The target was a phosphohydrolase from Tepidibacillus.

Target sequence: MIEKAVAELKQYFILDEKRVAYGLKVLQHAEEIAEQEQIQDEKMKQVIALTSLFSHIGIQEAEKKYRSTGGKYQELEGPPIAKEILERSGVEQDVIDRTLYIIGHQYTFNKIDGIDFQIIWEAKLLVNLEEKNLYHDPQHYPDMDRIFSTQAGKEKLKKLFNIN

Starting nanobody, numbered sequentially along the chain: QVKLEESGGGLVQAGGSLRLSCAASGRTDSILTMGWFRQTPGKERELVAAISWNSSRTHYADSVKGRFTISRDNAKSTVYLQMNSLKPEDTAVYYCAAWAVGSPDLYWGPGTQVTVSS

Here is the predicted structure of the unmutated complex.
């Protein structure tokens, strides 16, 4: 399942390594958080994995249509692309529907409605903090800590900011 | 394990045409996407054209759109870049690249020089 999804991303992003690498970084954080939070449900694990990998799937269309990779544009463009790929890949419809919901709201904090979505939210924040080097400024930590709610995610955030 | 080898480069006058070929060997059944990058001295490599191995998706840089055509022959594990209406700005080393299942990095060919004289 995961290898097939990564292959679909490589075919979609067409040699744009950083876009596939982003999804893989989110996946690594999300699976680590899910493991430490003891997520056992297989469908929820699938949602977490697929949402991580496809979270950025709308970024090229957003850039093309709006000259912006802004969150609202990615929320708009991502779900139709992920839907097409996931439906032809044999993924169960309830897993697809949940994945598309999260992708379509992934920058909208008040739409977080479950532990699967919360894990994605936290994983994406960790990747963004790492890539933008925002962890060097401790003034950001209190704001980030307030929006992390999993114990595993808070521990990863503390390590990133080098806080005990 | 994918090996790539380019051919077809050379010297051509502006307005002319060249056809590059890139043959893949080794585990070619794992190839997902192939394409062409180019590099001039002092600049980073830039993507020129790419093609998906299992779909009709192609991509072209704006600077070559309408002049270059990428194609593939899956049976020969080969991609081609037809370069028409060549300009001096197209002068570069052209590298074939491939992305395969299970590999985090691209595979690269050794490159072929294309020189377009005015």
């Amino acid at each position: 399942m995961i290898e097939k999804a990564v292959a679909e991303l490589k075919q979609y992003f067409i040699l744009d390594e950083k876009r596939v690498a982003y999804g893989l970084k989110v996946l690594q954080h999300a699976e680590e958080i899910a493991e430490q939070e003891q997520i056992q449900d297989e469908k929820m694990k699938q949602v977490i994995a697929l949402t991580s990998l496809f979270s950025h799937i709308g970024i090229q269309e957003a850039e093309k249509k709006y000259r912006s990779t802004g969150g609202k544009y990615q929320e708009l463009e991502g779900p139709p692309i992920a839907k097409e790929i996931l439906e032809r890949s044999g993924v169960e419809q309830d897993v697809i529907d949940r994945t598309l919901y999260i992708i379509g709201h992934q920058y909208t904090f008040n739409k977080i409605d479950g532990i699967d979505f919360q894990i994605i939210w936290e994983a994406k924040l960790l990747v963004n903090l790492e890539e933008k080097n925002l962890y060097h400024d401790p003034q950001h930590y209190p704001d980030m800590d307030r929006i992390f709610s999993t114990q595993a995610g808070k521990e990863k955030l503390k390590k990133l900011f080098n806080i005990n | 394990q994918v090996k790539l080898e380019e051919s077809g480069g050379g010297l051509v006058q502006a307005g002319g045409s060249l056809r590059l070929s890139c043959a893949a060997s080794g585990r070619t059944d794992s190839i997902l996407t192939m394409g062409w990058f180019r590099q001039t001295p002092g600049k980073e490599r830039e993507l020129v054209a790419a093609i998906s191995w299992n779909s009709s998706r192609t991509h072209y840089a704006d600077s070559v759109k309408g002049r270059f055509t990428i194609s593939r022959d899956n049976a020969k594990s080969t991609v081609y870049l037809q370069m028409n209406s060549l300009k001096p700005e197209d002068t570069a080393v052209y590298y074939c690249a491939a992305w395969a299942v299970g590999s985090p990095d691209l595979y690269w060919g050794p490159g072929t020089q294309v020189t377009v004289s005015s």

All structures, and all gains, losses and neutral effects reported here, were computational estimates rather than measurements.

The first round combined T58Q in the binder's CDR2 with D105G in CDR3. Thr58 had grazed target Ile14, and Asp105 had sat near the like-charged target Glu17. Compared with the starting design, the variant showed a predicted gain in affinity and became the current lead. Gln58 and Gly105 made only marginal contact with the same partners, and binder Ala50 lost its contact with Ile14. Relief of charge repulsion was a plausible cause, although neither substitution was tested alone.

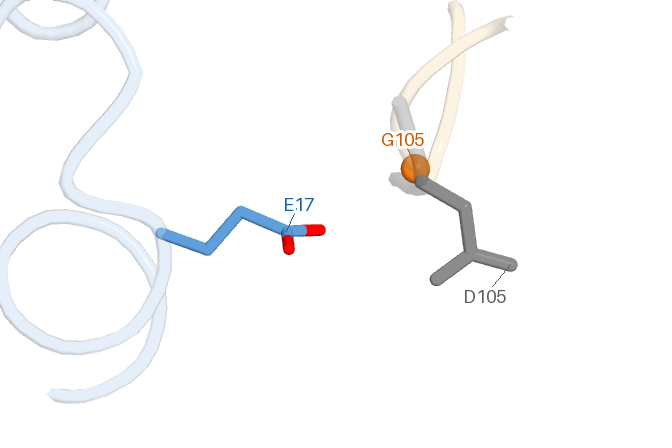
Close-up of D105G, with the old side chain in gray, the new residue in orange and target Glu17 in blue. Throughout, dashed lines are the polar contacts of just the one model drawn; the text counts only contacts that most of the models share.

The second round introduced S52Y in CDR2, where serine had scarcely reached target Gln11. The computed effect on affinity was beneficial, and the substitution was kept. Tyr52 lay against target Gln11 and Ile14 and hydrogen-bonded to the Gln11 backbone. Elsewhere, binder Ala50 regained Ile14 and Leu106 added contacts with target Leu15 and Glu17, while Thr33 lost target Leu15 and Arg57 lost target Tyr12. The ring probably covered surface that serine was too small to reach.

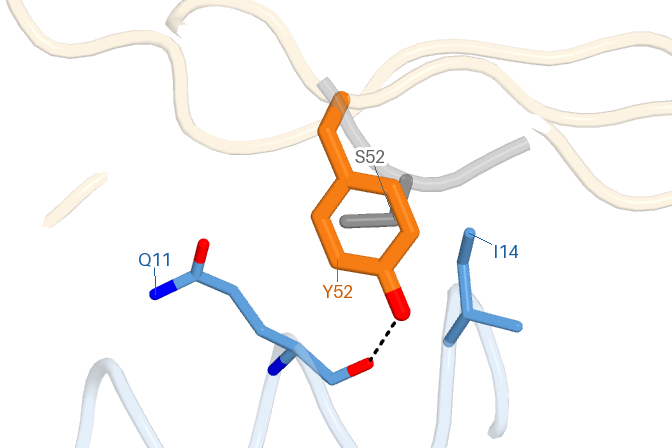
Close-up of S52Y with target Gln11 and Ile14.

The third round paired W99K and G102L in CDR3. Trp99 had rested against target Lys10, Leu15, Asp16, Glu17 and Val20, whereas Gly102 had only brushed Lys10. The pair was predicted to be strongly unfavorable for binding and was discarded. The variant could not be placed reliably on the target. Loss of the aromatic ring, added bulk at position 102, or both could have been responsible.

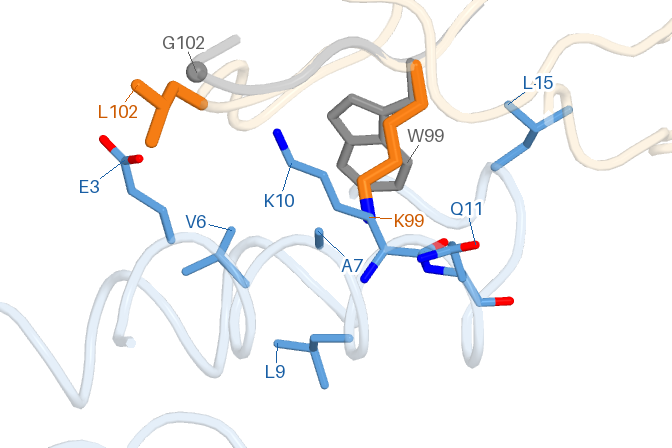
W99K and G102L laid onto the earlier design's pose, with target residues including Ala7, Lys10, Gln11 and Leu15.

In the fourth round, L106P replaced a CDR3 leucine that contacted target Leu15 and Glu17 and hydrogen-bonded to Glu17 through its own backbone. Relative to the current lead, this binder showed a large loss of predicted affinity and was rejected. No dependable binding geometry emerged. Proline lacks an amide hydrogen and restricts the backbone, so it may have disrupted both the hydrogen bond and the loop's fit.

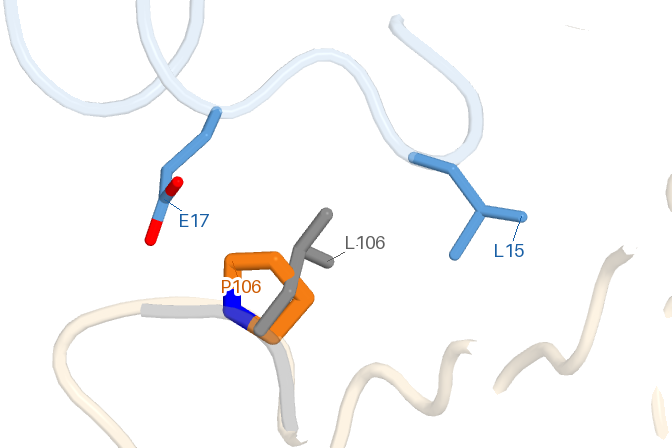
L106P laid onto the earlier design's pose, with target Leu15 and Glu17.

The fifth round tested G105V at the CDR3 glycine that lightly touched target Glu17. Essentially no effect on affinity was predicted, and glycine stayed. Valine made fuller contact with Glu17, but a nonpolar group beside a charged side chain presumably offered little.

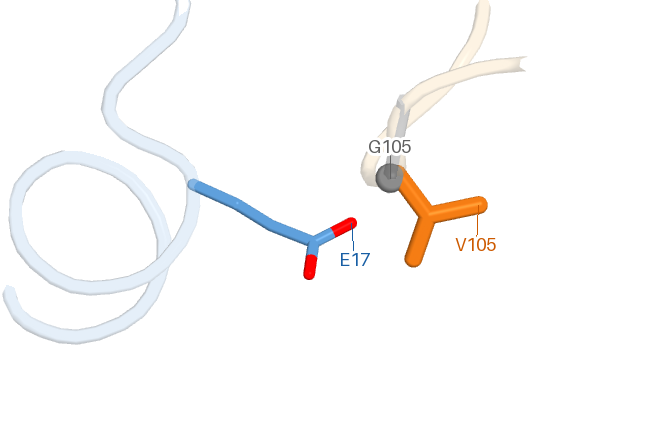
Close-up of G105V with target Glu17.

In the sixth round, Y52R replaced the CDR2 tyrosine that lay against target Gln11 and Ile14. The substitution was modelled as unfavorable for binding and was dropped. Arg52 preserved the hydrogen bond to the Gln11 backbone but lost the packing against both residues, although binder Thr33 regained target Leu15. This suggested that the hydrogen bond alone did not account for tyrosine's advantage.

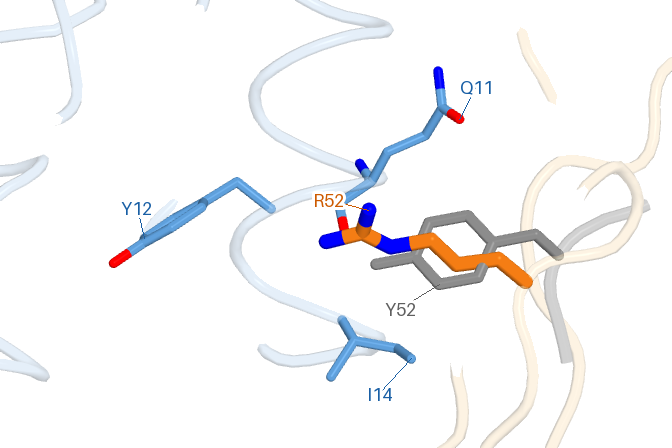
Close-up of Y52R with target Gln11, Tyr12 and Ile14.

The seventh round made P104A in CDR3, where proline had only skimmed target Glu17. Compared with the current lead, the variant showed about the same predicted affinity and was not adopted. Ala104 had no persistent target contact, consistent with a peripheral position where the proline ring was dispensable.

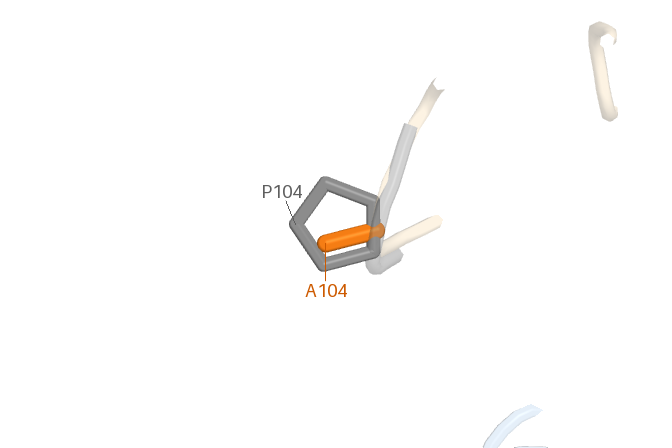
Close-up of P104A, with no target residue near enough to be drawn.

The eighth round introduced W99F at the CDR3 tryptophan contacting target Lys10, Leu15, Asp16, Glu17 and Val20. The expected effect on affinity was beneficial, and the variant became the current lead. Phe99 retained all these partners, so the contacts alone did not explain the gain. The smaller, wholly nonpolar ring may have fitted more comfortably among them.

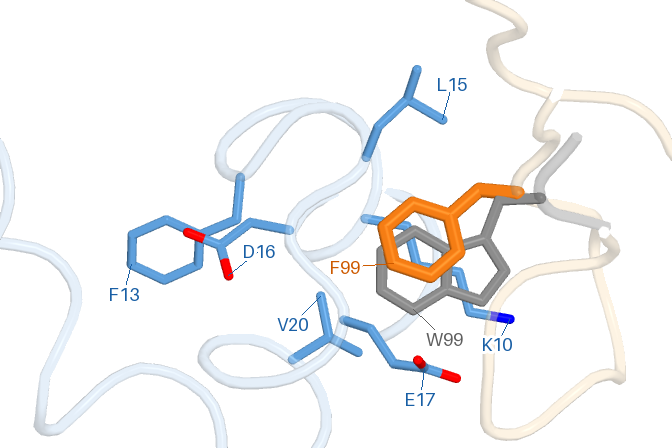
Close-up of W99F with target Lys10, Phe13, Leu15, Asp16, Glu17 and Val20.

The ninth round combined F99Y and S103E in CDR3. Phe99 had occupied the site just described, and the Ser103 backbone had hydrogen-bonded to target Lys10. Together the substitutions were computed to be highly unfavorable for binding, and neither was kept. Glu103 maintained the backbone bond, while Tyr99 held target Lys10, Leu15 and Val20 but lost Asp16 and Glu17. The added hydroxyl may have fitted poorly, or the new negative charge may have been repelled by acidic target residues; the two effects were not separated.

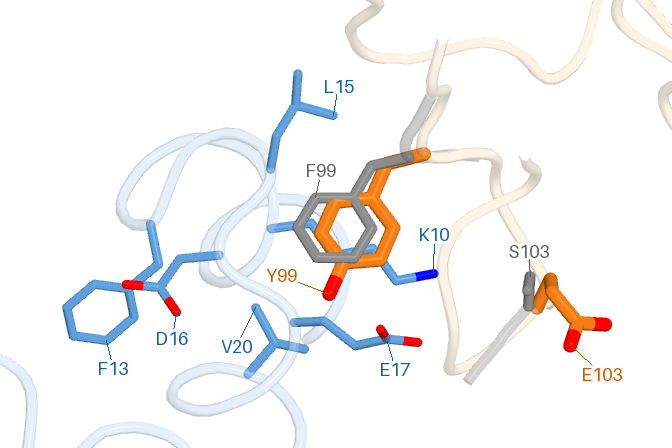
Close-up of F99Y and S103E with target Lys10, Phe13, Leu15, Asp16, Glu17 and Val20.

In the tenth round, P104Q replaced the CDR3 proline, which now grazed target Leu24. Against the current lead, this binder showed a loss of predicted affinity, so proline remained. Gln104 touched Leu24 just as lightly, and binder Ser103 gained a hydrogen bond to target Lys10. These contacts did not account for the decline.

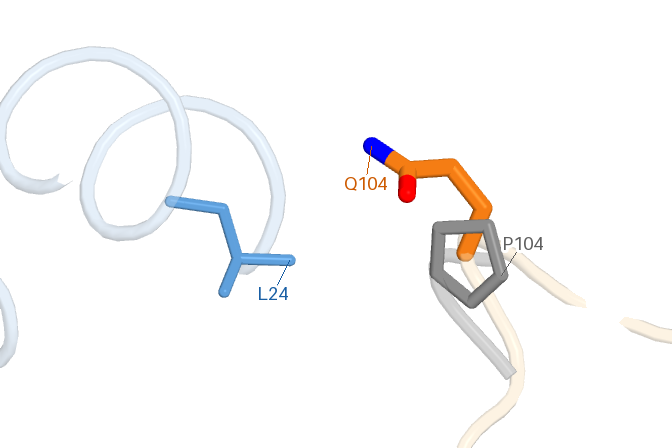
Close-up of P104Q with target Leu24.

The eleventh round tested F99K, replacing the CDR3 ring seated against target Lys10, Leu15, Asp16, Glu17 and Val20. The predicted effect on affinity was severely detrimental, and phenylalanine was retained. The complex could not be modelled with confidence. A flexible, charged chain was probably a poor replacement for a ring beside Leu15, Val20 and the positive Lys10, despite the acidic residues nearby.

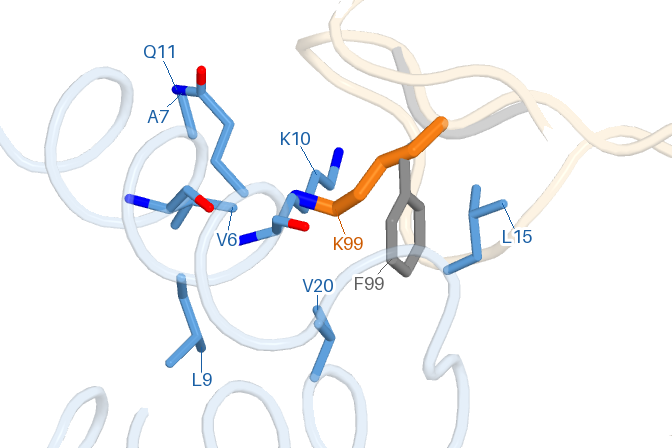
F99K laid onto the earlier design's pose, with target residues including Lys10, Gln11, Leu15 and Val20.

The twelfth round made Y52T in CDR2, where tyrosine had covered target Gln11 and Ile14 and bonded to the Gln11 backbone. The substitution was predicted to be unfavorable for binding and was set aside. Thr52 scarcely reached Gln11. Binder Thr33 regained target Leu15, and Arg57 hydrogen-bonded to the backbone of target Gln11 and Tyr12, but these additions apparently did not make up for the missing tyrosine.

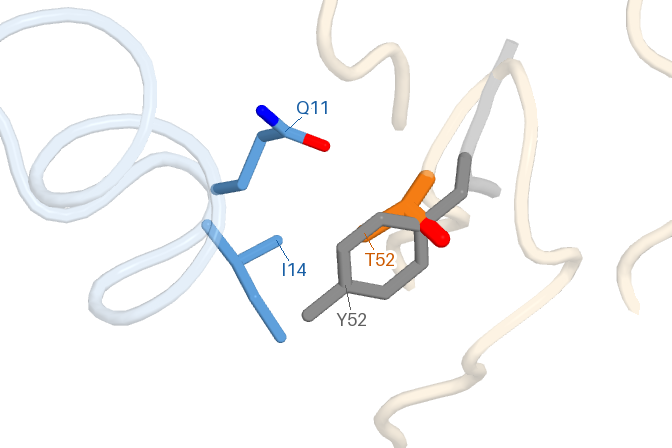
Close-up of Y52T with target Gln11 and Ile14.

The thirteenth round introduced T33N in CDR1, where threonine had rested against target Ile14. In comparison with the current lead, the variant showed a computed gain in affinity and was carried forward. Asn33 kept the Ile14 contact, hydrogen-bonded to target Gln11 and restored a bond to the target Lys10 backbone that Thr33 had made in the starting design. Binder Phe99 also gained contact with Ile14. The asparagine amide, with its separate donor and acceptor groups, probably reached these polar partners better than a hydroxyl could.

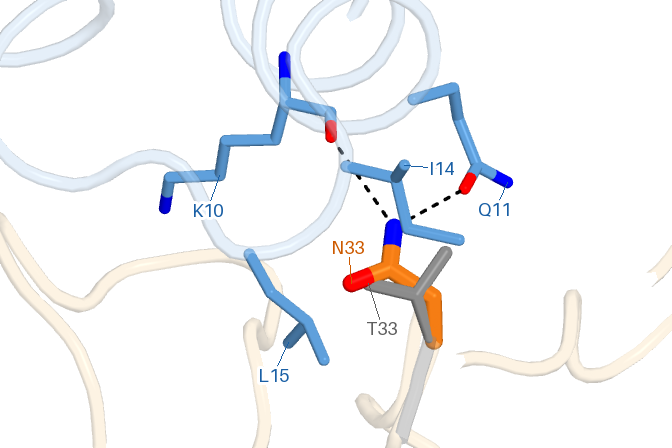
Close-up of T33N with target Lys10, Gln11, Ile14 and Leu15.

The fourteenth round applied F99K to the new lead, whose Phe99 contacted target Lys10, Val20 and the stretch from Ile14 to Glu17. The modelled effect on affinity was again strongly detrimental, and the variant was rejected. It had no reliable placement on the target, suggesting that Asn33 could not compensate for lysine in place of the ring.

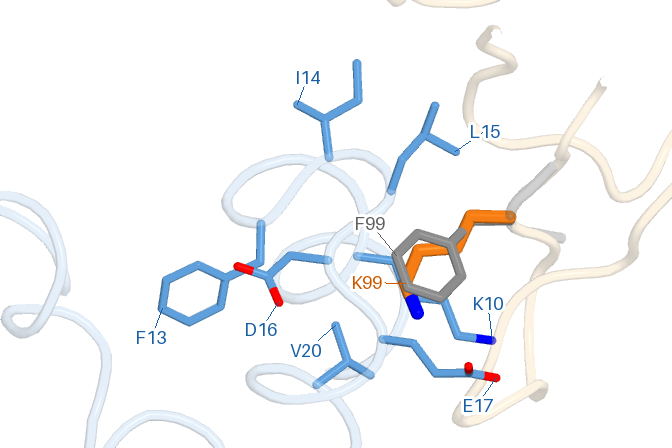
F99K laid onto the earlier design's pose, with target Lys10, Phe13 through Glu17, and Val20.

The fifteenth round combined Y52T and F99K, replacing the CDR2 ring against target Gln11 and Ile14 and the CDR3 ring against target Leu15, Val20 and their neighbors. The combination was predicted to be very unfavorable for binding and was discarded. No trustworthy arrangement of the complex was obtained. Each substitution had lowered predicted affinity alone, and F99K by itself had been enough to cause a large loss.

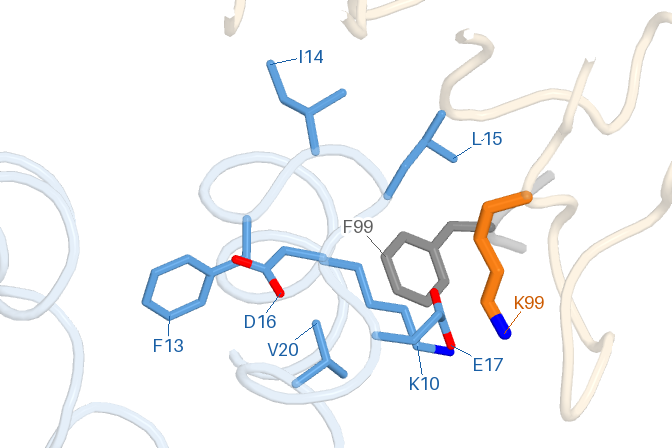
Close-up of F99K with target Lys10, Phe13 through Glu17, and Val20.

The best design overall came from the thirteenth round and carried T33N, S52Y, T58Q, W99F and D105G. It was predicted to bind far better than the starting nanobody, and its interface was modelled with confidence.

Final sequence: QVKLEESGGGLVQAGGSLRLSCAASGRTDSILNMGWFRQTPGKERELVAAIYWNSSRQHYADSVKGRFTISRDNAKSTVYLQMNSLKPEDTAVYYCAAFAVGSPGLYWGPGTQVTVSS

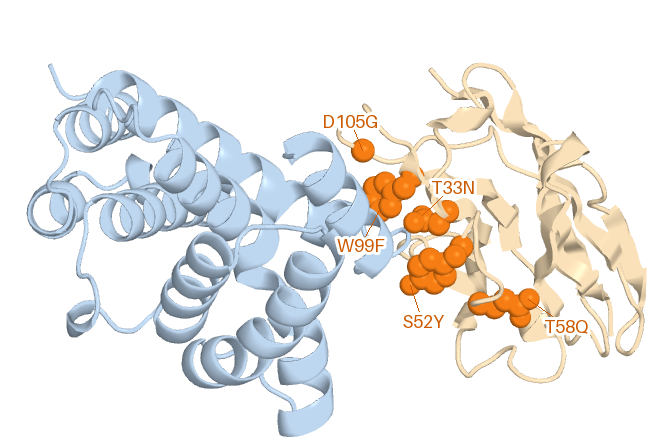
The whole final complex, with the target in pale blue, the binder in pale orange and the side chains that differ from the start as orange spheres.

Taken together, the predictions favored a binder that covered the target's Ile14 and Leu15 loop with nonpolar side chains and hydrogen-bonded to the adjacent helical Lys10 and Gln11. Binder position 99 called for an aromatic ring, with phenylalanine preferred to tryptophan. Position 52 did best with tyrosine, which supplied both packing and a hydrogen bond, position 33 with the amide of asparagine, and position 106 with leucine against target Leu15 and Glu17. Around these, binder Phe37, Leu47 and Ala50 contacted target Leu15, binder Leu32 and Val101 lay along the helix, and the backbones of Ala100 and Ser103 bonded to target Lys10, although none of these was varied alone. Position 105, beside target Glu17, accepted uncharged glycine or valine and was probably better without an acidic side chain. The predictions disfavored lysine at 99, proline at 106, serine, threonine or arginine at 52, glutamine at 104, and the pairing of Tyr99 with Glu103.